Design review of a minibinder against an oomycete DUF866 protein

A phenylalanine on a surface strand marked the binding site on the target, a DUF866 domain-containing protein from Oomycota. Beside it lay further hydrophobic strand residues and a loop rich in acidic side chains. The starting design, a 94-residue minibinder, covered this surface mainly with its first and fifth helices.

Target sequence: MVLFVLYVKADLENVEKLEAPAFHQWCLDVKESNGDETRTGVFVSDEEALDVAGGRGEVHFLLKWPGANKQSQLTVVRDVKKLTRAVTESDSGEWVPFVGFECRGLEPYAWHPEGGYRVTSAGGTAVFDDVDLSDDWADYDGEAEQSVGVYQVEHKFV

Starting binder sequence: QHLSIEERREIKKKLLELAAETLEKAGVEEKAKEFRVLAALAEKGKSKGINAVVKDLTEEQKEILRKALEEIRKKTKMNYVKTMVDNLLAIVSA

Predicted starting complex, target first:
């Protein structure tokens, strides 16, 4: 098993917290660890608790590569010794360890944000659900009379 | 293609119901019933037990399911459906 951590960087406007809610769908491109196969647009979520054949515990995605003898697997890991966290106001423009993926036989190499994120405005006066981060996102906090935005989202796997 | 949790569970239910229908048409009524139980559980967010049902299938029955699942994968435009089919194909082919 190999741990890959998705790091996210974003410019924040009046955002207290940017997070992926429970059971978020992570859209990933994955590649075969010891081969040439890839699979793009894989939607993985810790809602997909699957038993491993002949194994112990649960995984969140299974894939048998063409010609492979064993299943490849991925597990979403949110509490990797408190290394992963939400993006907070002070994190604007900084790399944040956002979520982990424990993998065997495959490796994530690209993340496509898509929707489903939660943004809490500065001061906590508004909560926006199902935020799409595929492009710059902005909205308005009527109580605070301020715009709220998440811009220039970048990612990397470490 | 972002889906709510309820939409995801409905898709998983429908895939397991298709597995049941596929086996029923092939005369494998007892296994079809087991897949229908799995489909009802999937609607409630429970996905355990799939390996146990698949393990008891013959190689012929697994091949029938594999072909049906591969056809869905080819036809669908939804990445979530492709992902769920990949999960099932990995289990069926284990």
């Amino acid at each position: 098993m190999v741990l890959f951590v998705l790091y996210v960087k974003a410019d924040l406007e009046n955002v207290e917290k940017l997070e992926a809610p429970a059971f978020h769908q992570w859209c990933l491109d994955v590649k075969e660890s010891n081969g040439d196969e890839t699979r793009t647009g894989v939607f993985v979520s810790d809602e997909e608790a699957l038993d491993v054949a002949g194994g112990r515990g649960e995984v969140h995605f299974l894939l048998k590569w063409p010609g492979a003898n064993k299943q490849s697997q991925l597990t979403v890991v949110r509490d990797v010794k408190k290394l992963t966290r939400a993006v907070t106001e002070s994190d604007s423009g900084e790399w944040v360890p956002f979520v982990g993926f424990e993998c065997r036989g495959l490796e994530p190499y690209a993340w496509h944000p898509e929707g489903g994120y939660r943004v809490t405005s500065a001061g906590g006066t508004a909560v926006f659900d199902d935020v799409d981060l595929s492009d710059d996102w902005a909205d308005y906090d009527g109580e605070a009379e301020q715009s709220v935005g998440v811009y220039q989202v970048e990612h990397k796997f470490v | 293609q972002h889906l709510s949790i309820e939409e995801r569970r409905e898709i998983k239910k429908k895939l397991l119901e298709l597995a049941a229908e596929t086996l029923e048409k092939a005369g494998v009524e007892e296994k079809a019933k087991e897949f229908r139980v799995l489909a009802a559980l999937a609607e409630k967010g429970k996905s355990k037990g799939i390996n146990a049902v698949v393990k008891d299938l013959t190689e012929e029955q697994k091949e029938i399911l594999r072909k049906a699942l591969e056809e869905i994968r080819k036809k669908t435009k939804m990445n979530y459906v492709k992902t769920m089919v990949d999960n099932l194909l990995a289990i069926v082919s284990a």

All structures and effects on binding described here were computed predictions, and none came from a laboratory measurement. Each mutant was made from the best design so far and compared with it.

Mutant 1. N87F replaced an asparagine in the binder's fifth helix that rested against target L50 and F61 and hydrogen-bonded to the backbone of L62. The mutant was dropped, with far worse predicted binding. It could not be placed on the target with any confidence. A phenyl ring cannot make that hydrogen bond, and it was probably too bulky for the space as well.

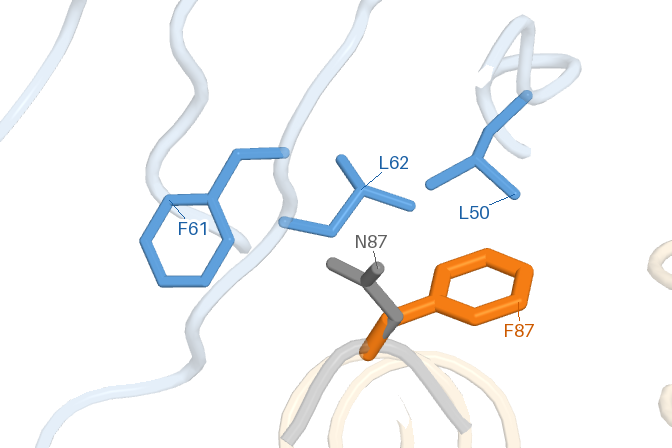
N87F laid onto the earlier pose, with the old side chain in gray, the new one in orange, and target L50, F61 and L62 in blue. Only one of the repeated predictions is pictured each time, with dashes for its possible hydrogen bonds; some don't hold up in repeat predictions, and the text doesn't count them.

Mutant 2. L3A and R8K were made together. Binder L3, in the opening loop, had bonded through its backbone to target Q25, while R8, in the first helix, had touched Q25 and hydrogen-bonded to S45 and the backbone of F23. Predicted binding after these replacements was greatly reduced. A3 held no lasting contact, and K8 lay against target Q25 and F43 without the arginine's hydrogen bonds. Binder I5, K12 and R73 also lost contacts. Lysine may have been unable to stand in for the branched head of arginine, though this pair did not separate the two effects.

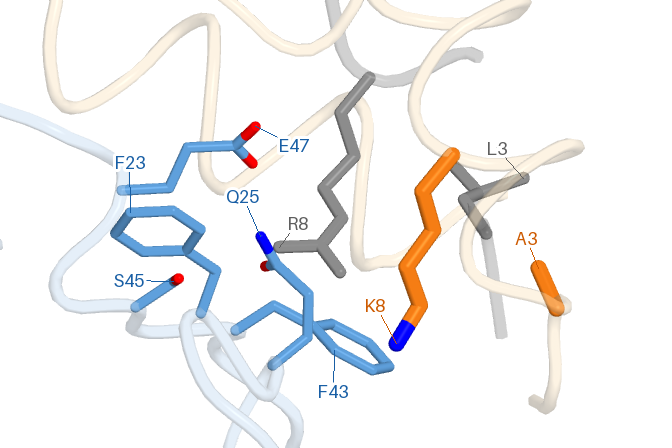
R8K and L3A, shown with target F23, Q25, F43, S45 and E47.

Mutant 3. N87L put leucine in place of the fifth-helix asparagine that met target L50, F61 and the L62 backbone. The computed affinity declined steeply. The binder took a different pose, with L87 against target D139 and Y140. Leucine is close to asparagine in size, so the missing polar amide offered a better explanation than bulk alone for both results at this position.

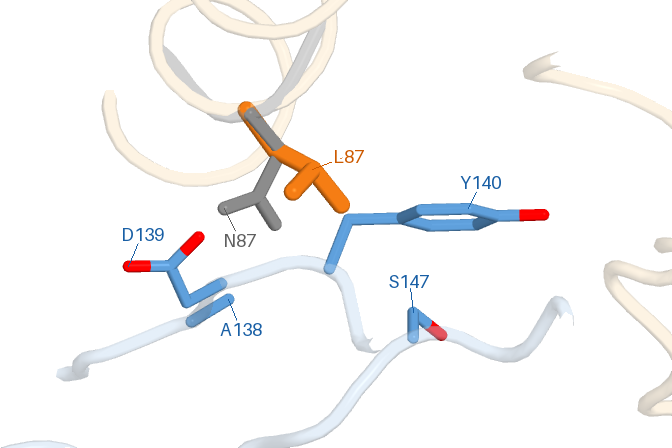
N87L with the old binder laid onto the new pose, near target A138, D139, Y140 and S147.

Mutant 4. R9G removed a first-helix arginine that formed a salt bridge with target E47, and G49S changed a loop glycine that grazed target D51. Set against the best design so far, the mutant was far inferior in modelled binding. No reliable pose emerged. Glycine at position 9 gave up a charge pair and may have loosened the helix, while serine at 49 may have strained the loop. Either could have been responsible.

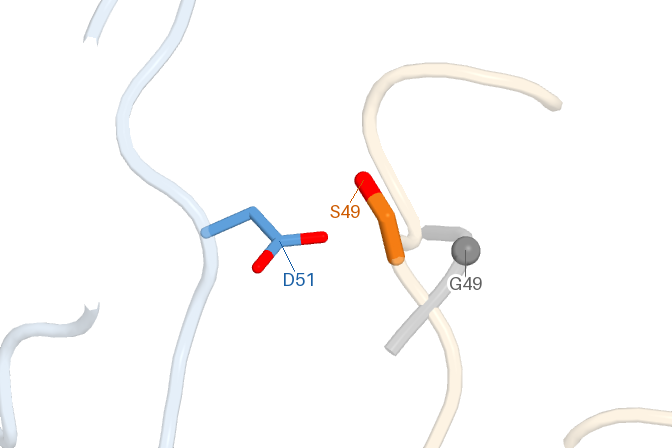
G49S laid onto the earlier pose, beside target D51.

Mutant 5. L3D and K48Y altered two binder loops. L3 had made a backbone hydrogen bond to target Q25, and K48 had lain against target D51 and paired with E58. Following these replacements, the binder was expected to hold the target much less tightly. D3 found no stable partner, and in a changed pose Y48 met target D136, W137, A138 and Y151. Adding a negative charge while removing a positive one plausibly made the binder a poorer match for the acidic site.

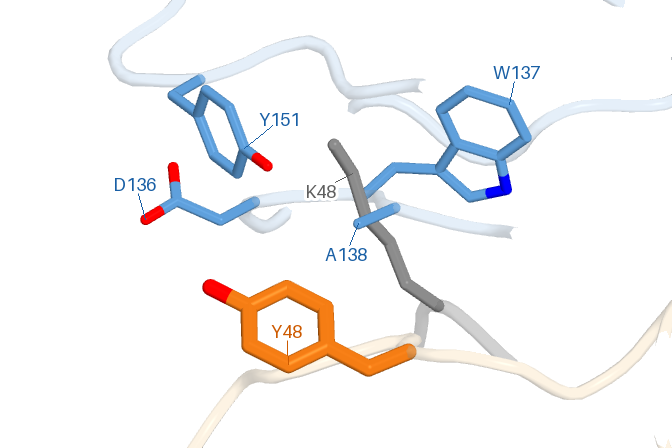
K48Y with the old binder laid onto the new pose, among target D136, W137, A138 and Y151.

Mutant 6. A90Q enlarged a fifth-helix alanine that sat against target L62 and L63 and bonded through its backbone to Q71. This mutant was discarded, as it was predicted to bind far worse. Its position on the target was uncertain. The helix probably approached the strand too closely here to admit a glutamine.

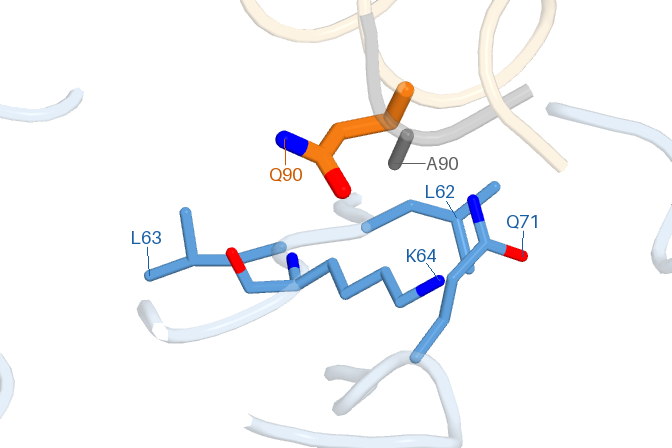
A90Q, shown with target L62, L63, K64 and Q71.

Mutant 7. M84K replaced a fifth-helix methionine that leaned on target E48. Predicted binding after the replacement improved, and the mutant became the best design so far. K84 formed a salt bridge with E48, while binder Y80 lost its hydrogen bond to that glutamate and N87 lost contact with target F61. Lysine has a reach similar to methionine's and adds a complementary charge, which apparently outweighed those losses.

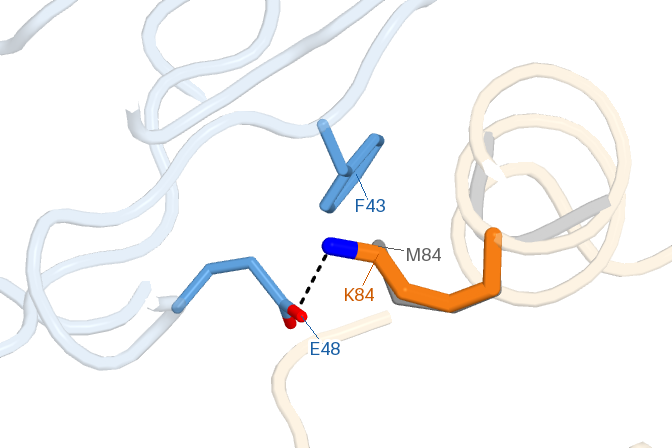
M84K beside target F43 and E48.

Mutant 8. I5S, made with K84 in place, changed a first-helix isoleucine that touched target F23 and E47. The modelled affinity fell sharply. S5 made no persistent contact, and the hydrogen bonds from binder L3 and R8 to the target disappeared too. A small polar side chain may have left this end of the helix poorly seated.

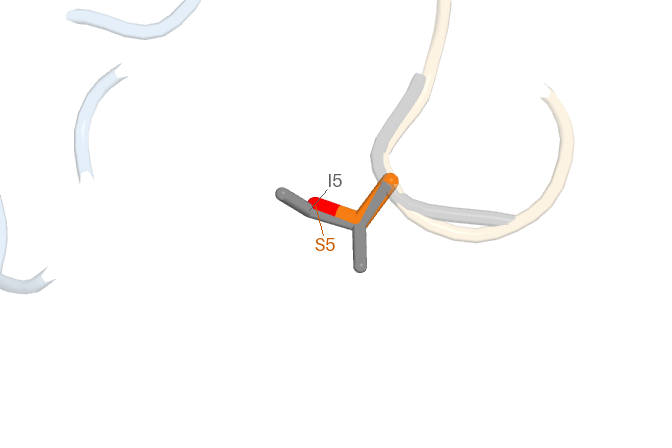
I5S with the old binder laid onto the new pose and no target residue near enough to draw.

Mutant 9. N51R lengthened a third-helix residue that hydrogen-bonded to the backbone of target D51. Compared with the best design so far, its predicted binding was about the same, and N51 stayed. R51 kept the backbone bond, lay along target V52 and A53, and hydrogen-bonded to Q71. The added contacts brought no clear benefit, perhaps because holding a long, flexible side chain still has its own cost.

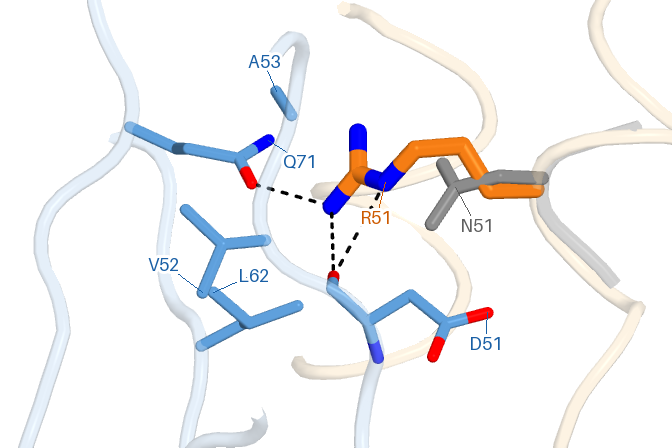
N51R, shown with target D51, V52, A53, L62 and Q71.

Mutant 10. H2K replaced a histidine in the binder's opening loop that rested on target G116. Following this change, the binder was expected to bind more tightly, and K2 was carried forward with K84. The contacts did not explain the gain: K2 had no steady partner, L3 lost its bond to target Q25, and I5 left target F23 and E47. A general attraction to the acidic surface was one possibility.

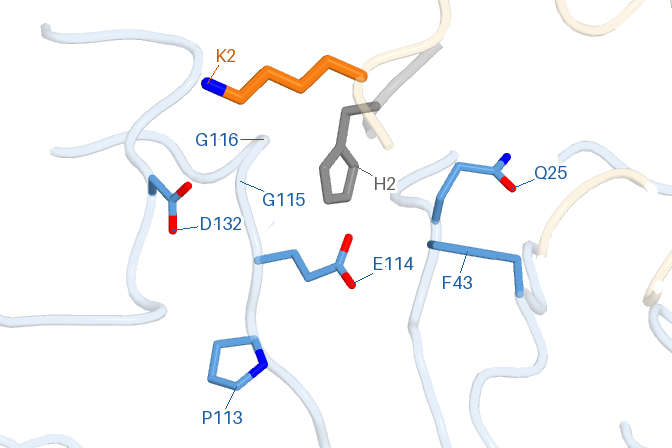
H2K, shown with target Q25, F43, P113 to G116, and D132.

Mutant 11. S47L changed a binder loop serine that only brushed target A49, and A52K changed a third-helix alanine with no regular target contact. The pair was a keeper, with better predicted binding, and joined K2 and K84. L47 still only brushed A49, K52 engaged nothing consistently, and binder K48 lost its packing against target E58 but kept the salt bridge. These contacts did not account for the improvement, and neither replacement could be credited alone.

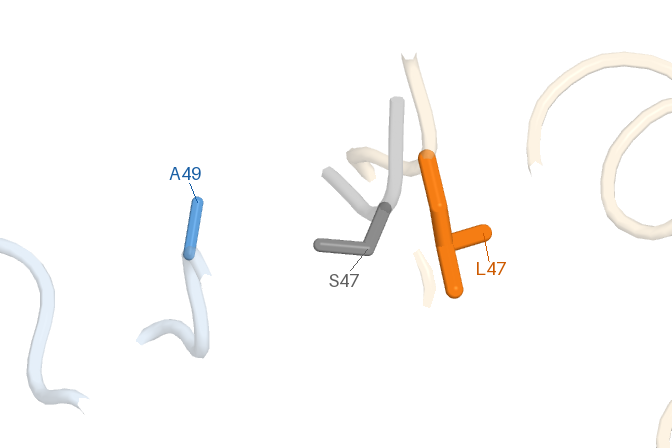
S47L beside target A49.

Mutant 12. K48H and Y80T replaced the loop lysine paired with target E58 and a fifth-helix tyrosine that by then lay on target F43. Computed binding after the two replacements was much reduced. Neither new residue kept hold of the target, the pose shifted, and binder R8 and N51 lost contacts with target E47 and D51, respectively. The lost charge pair, the lost aromatic contact or both could have caused the drop.

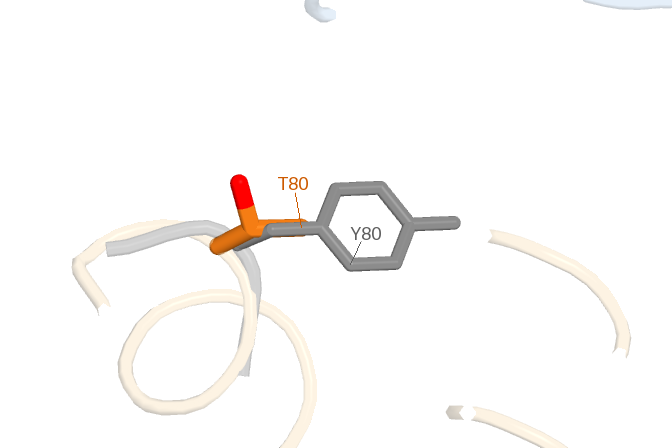
Y80T with the old binder laid onto the new pose and no target residue within drawing range.

Mutant 13. K2Y and T83Y introduced two tyrosines. In the best design so far, binder K2 now formed a salt bridge with target D130, while T83, in the fifth helix, touched target F43 and F61 and hydrogen-bonded to the F43 backbone. The predicted affinity declined greatly. Y2 lay on target G115 and G116, and Y83 spread over R39, G41, V42 and F61, bonding to the T40 backbone. Binder I5 and R8 regained earlier contacts, but N79 left target G41 and D86 lost its salt bridge with target R39. The large ring at 83 may have disturbed its neighbours, although the charge lost at position 2 could also have mattered.

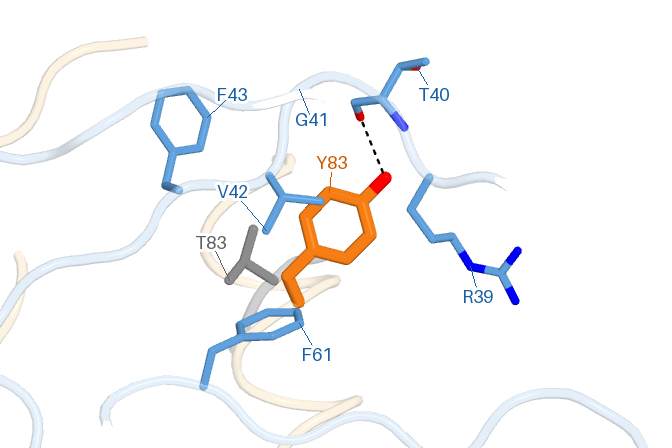
T83Y, shown with target R39 to F43 and F61.

Mutant 14. D86I replaced the fifth-helix aspartate that paired with target R39 and touched L63. Against the best design so far, its modelled binding was inferior, and D86 stayed. I86 contacted target R39, F61 and L63. Binder N79 and K82 gained hydrogen bonds to the target backbone, while N51 lost its packing on target D51. The new contacts seemingly did not repay the loss of the salt bridge.

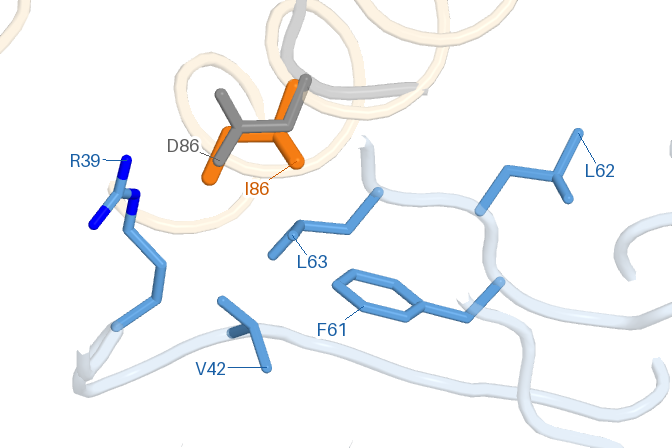
D86I among target R39, V42, F61, L62 and L63.

Mutant 15. R8K, this time alone, changed the first-helix arginine that now touched target Q25 and paired with E47. With this replacement, the binder was predicted to bind far less tightly. K8 kept the Q25 contact but lost the salt bridge, while binder R9 paired with target E47 and Y80 bonded to target E48. Since the charge was unchanged, arginine's reach and hydrogen-bonding geometry were the likely requirement, consistent with mutant 2.

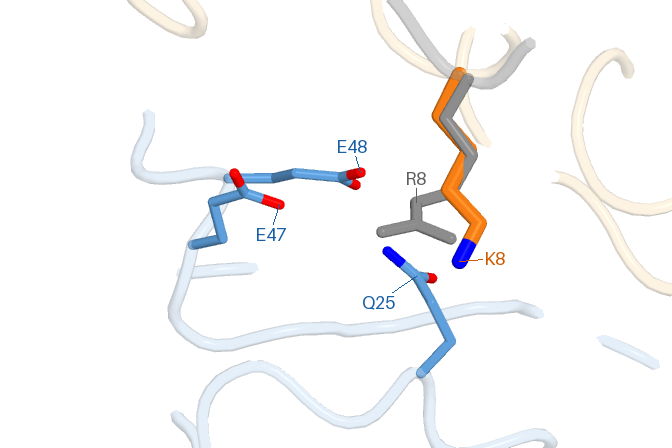
R8K beside target Q25, E47 and E48.

Mutant 16. Q1H changed the binder's first residue, which lightly touched target F43 and E114. The prediction showed no real gain or loss, and Q1 was retained. H1 had no settled contact, suggesting that this terminal side chain contributed little.

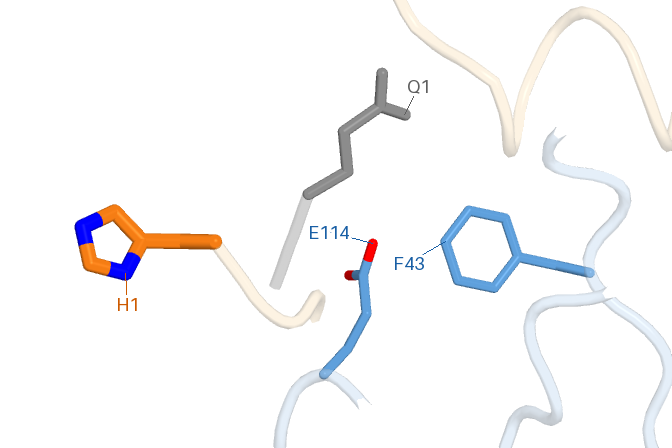
Q1H, shown with target F43 and E114.

The best design overall was mutant 11, which carried H2K, S47L, A52K and M84K. Its predicted binding was far better than that of the starting design, and its interface was modelled with confidence.

Final binder sequence: QKLSIEERREIKKKLLELAAETLEKAGVEEKAKEFRVLAALAEKGKLKGINKVVKDLTEEQKEILRKALEEIRKKTKMNYVKTKVDNLLAIVSA

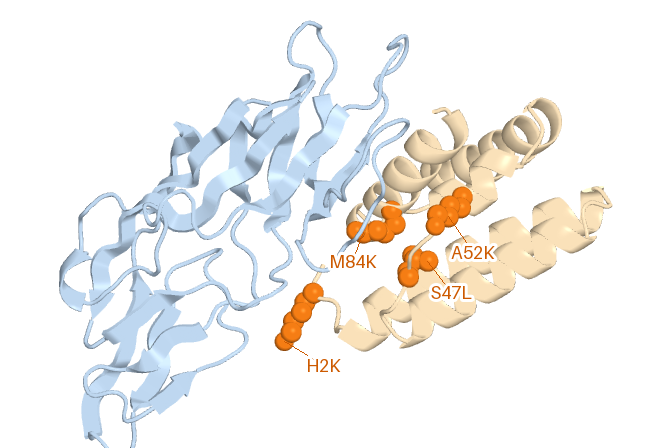
The whole final complex, with the target in pale blue, the binder in pale orange, and the side chains that differ from the start as orange spheres.

The predictions favored a fifth helix that met the target's strands with compact side chains: N87 bonding to the L62 backbone, a small A90 against L62 and L63, and D86 facing R39. Toward the acidic loop they favored positive residues, specifically arginine at binder position 8 and lysine at 84 opposite target E48. Lysine was also preferred at binder position 2, and isoleucine over serine at 5. Binder K48, Y80 and T83 looked worth preserving, as did R9, L47 and K52, though each was tested only in a pair. The changes to avoid were hydrophobic residues at binder positions 86 and 87, added bulk at 90 and probably 83, and the removal of positive charges facing the target.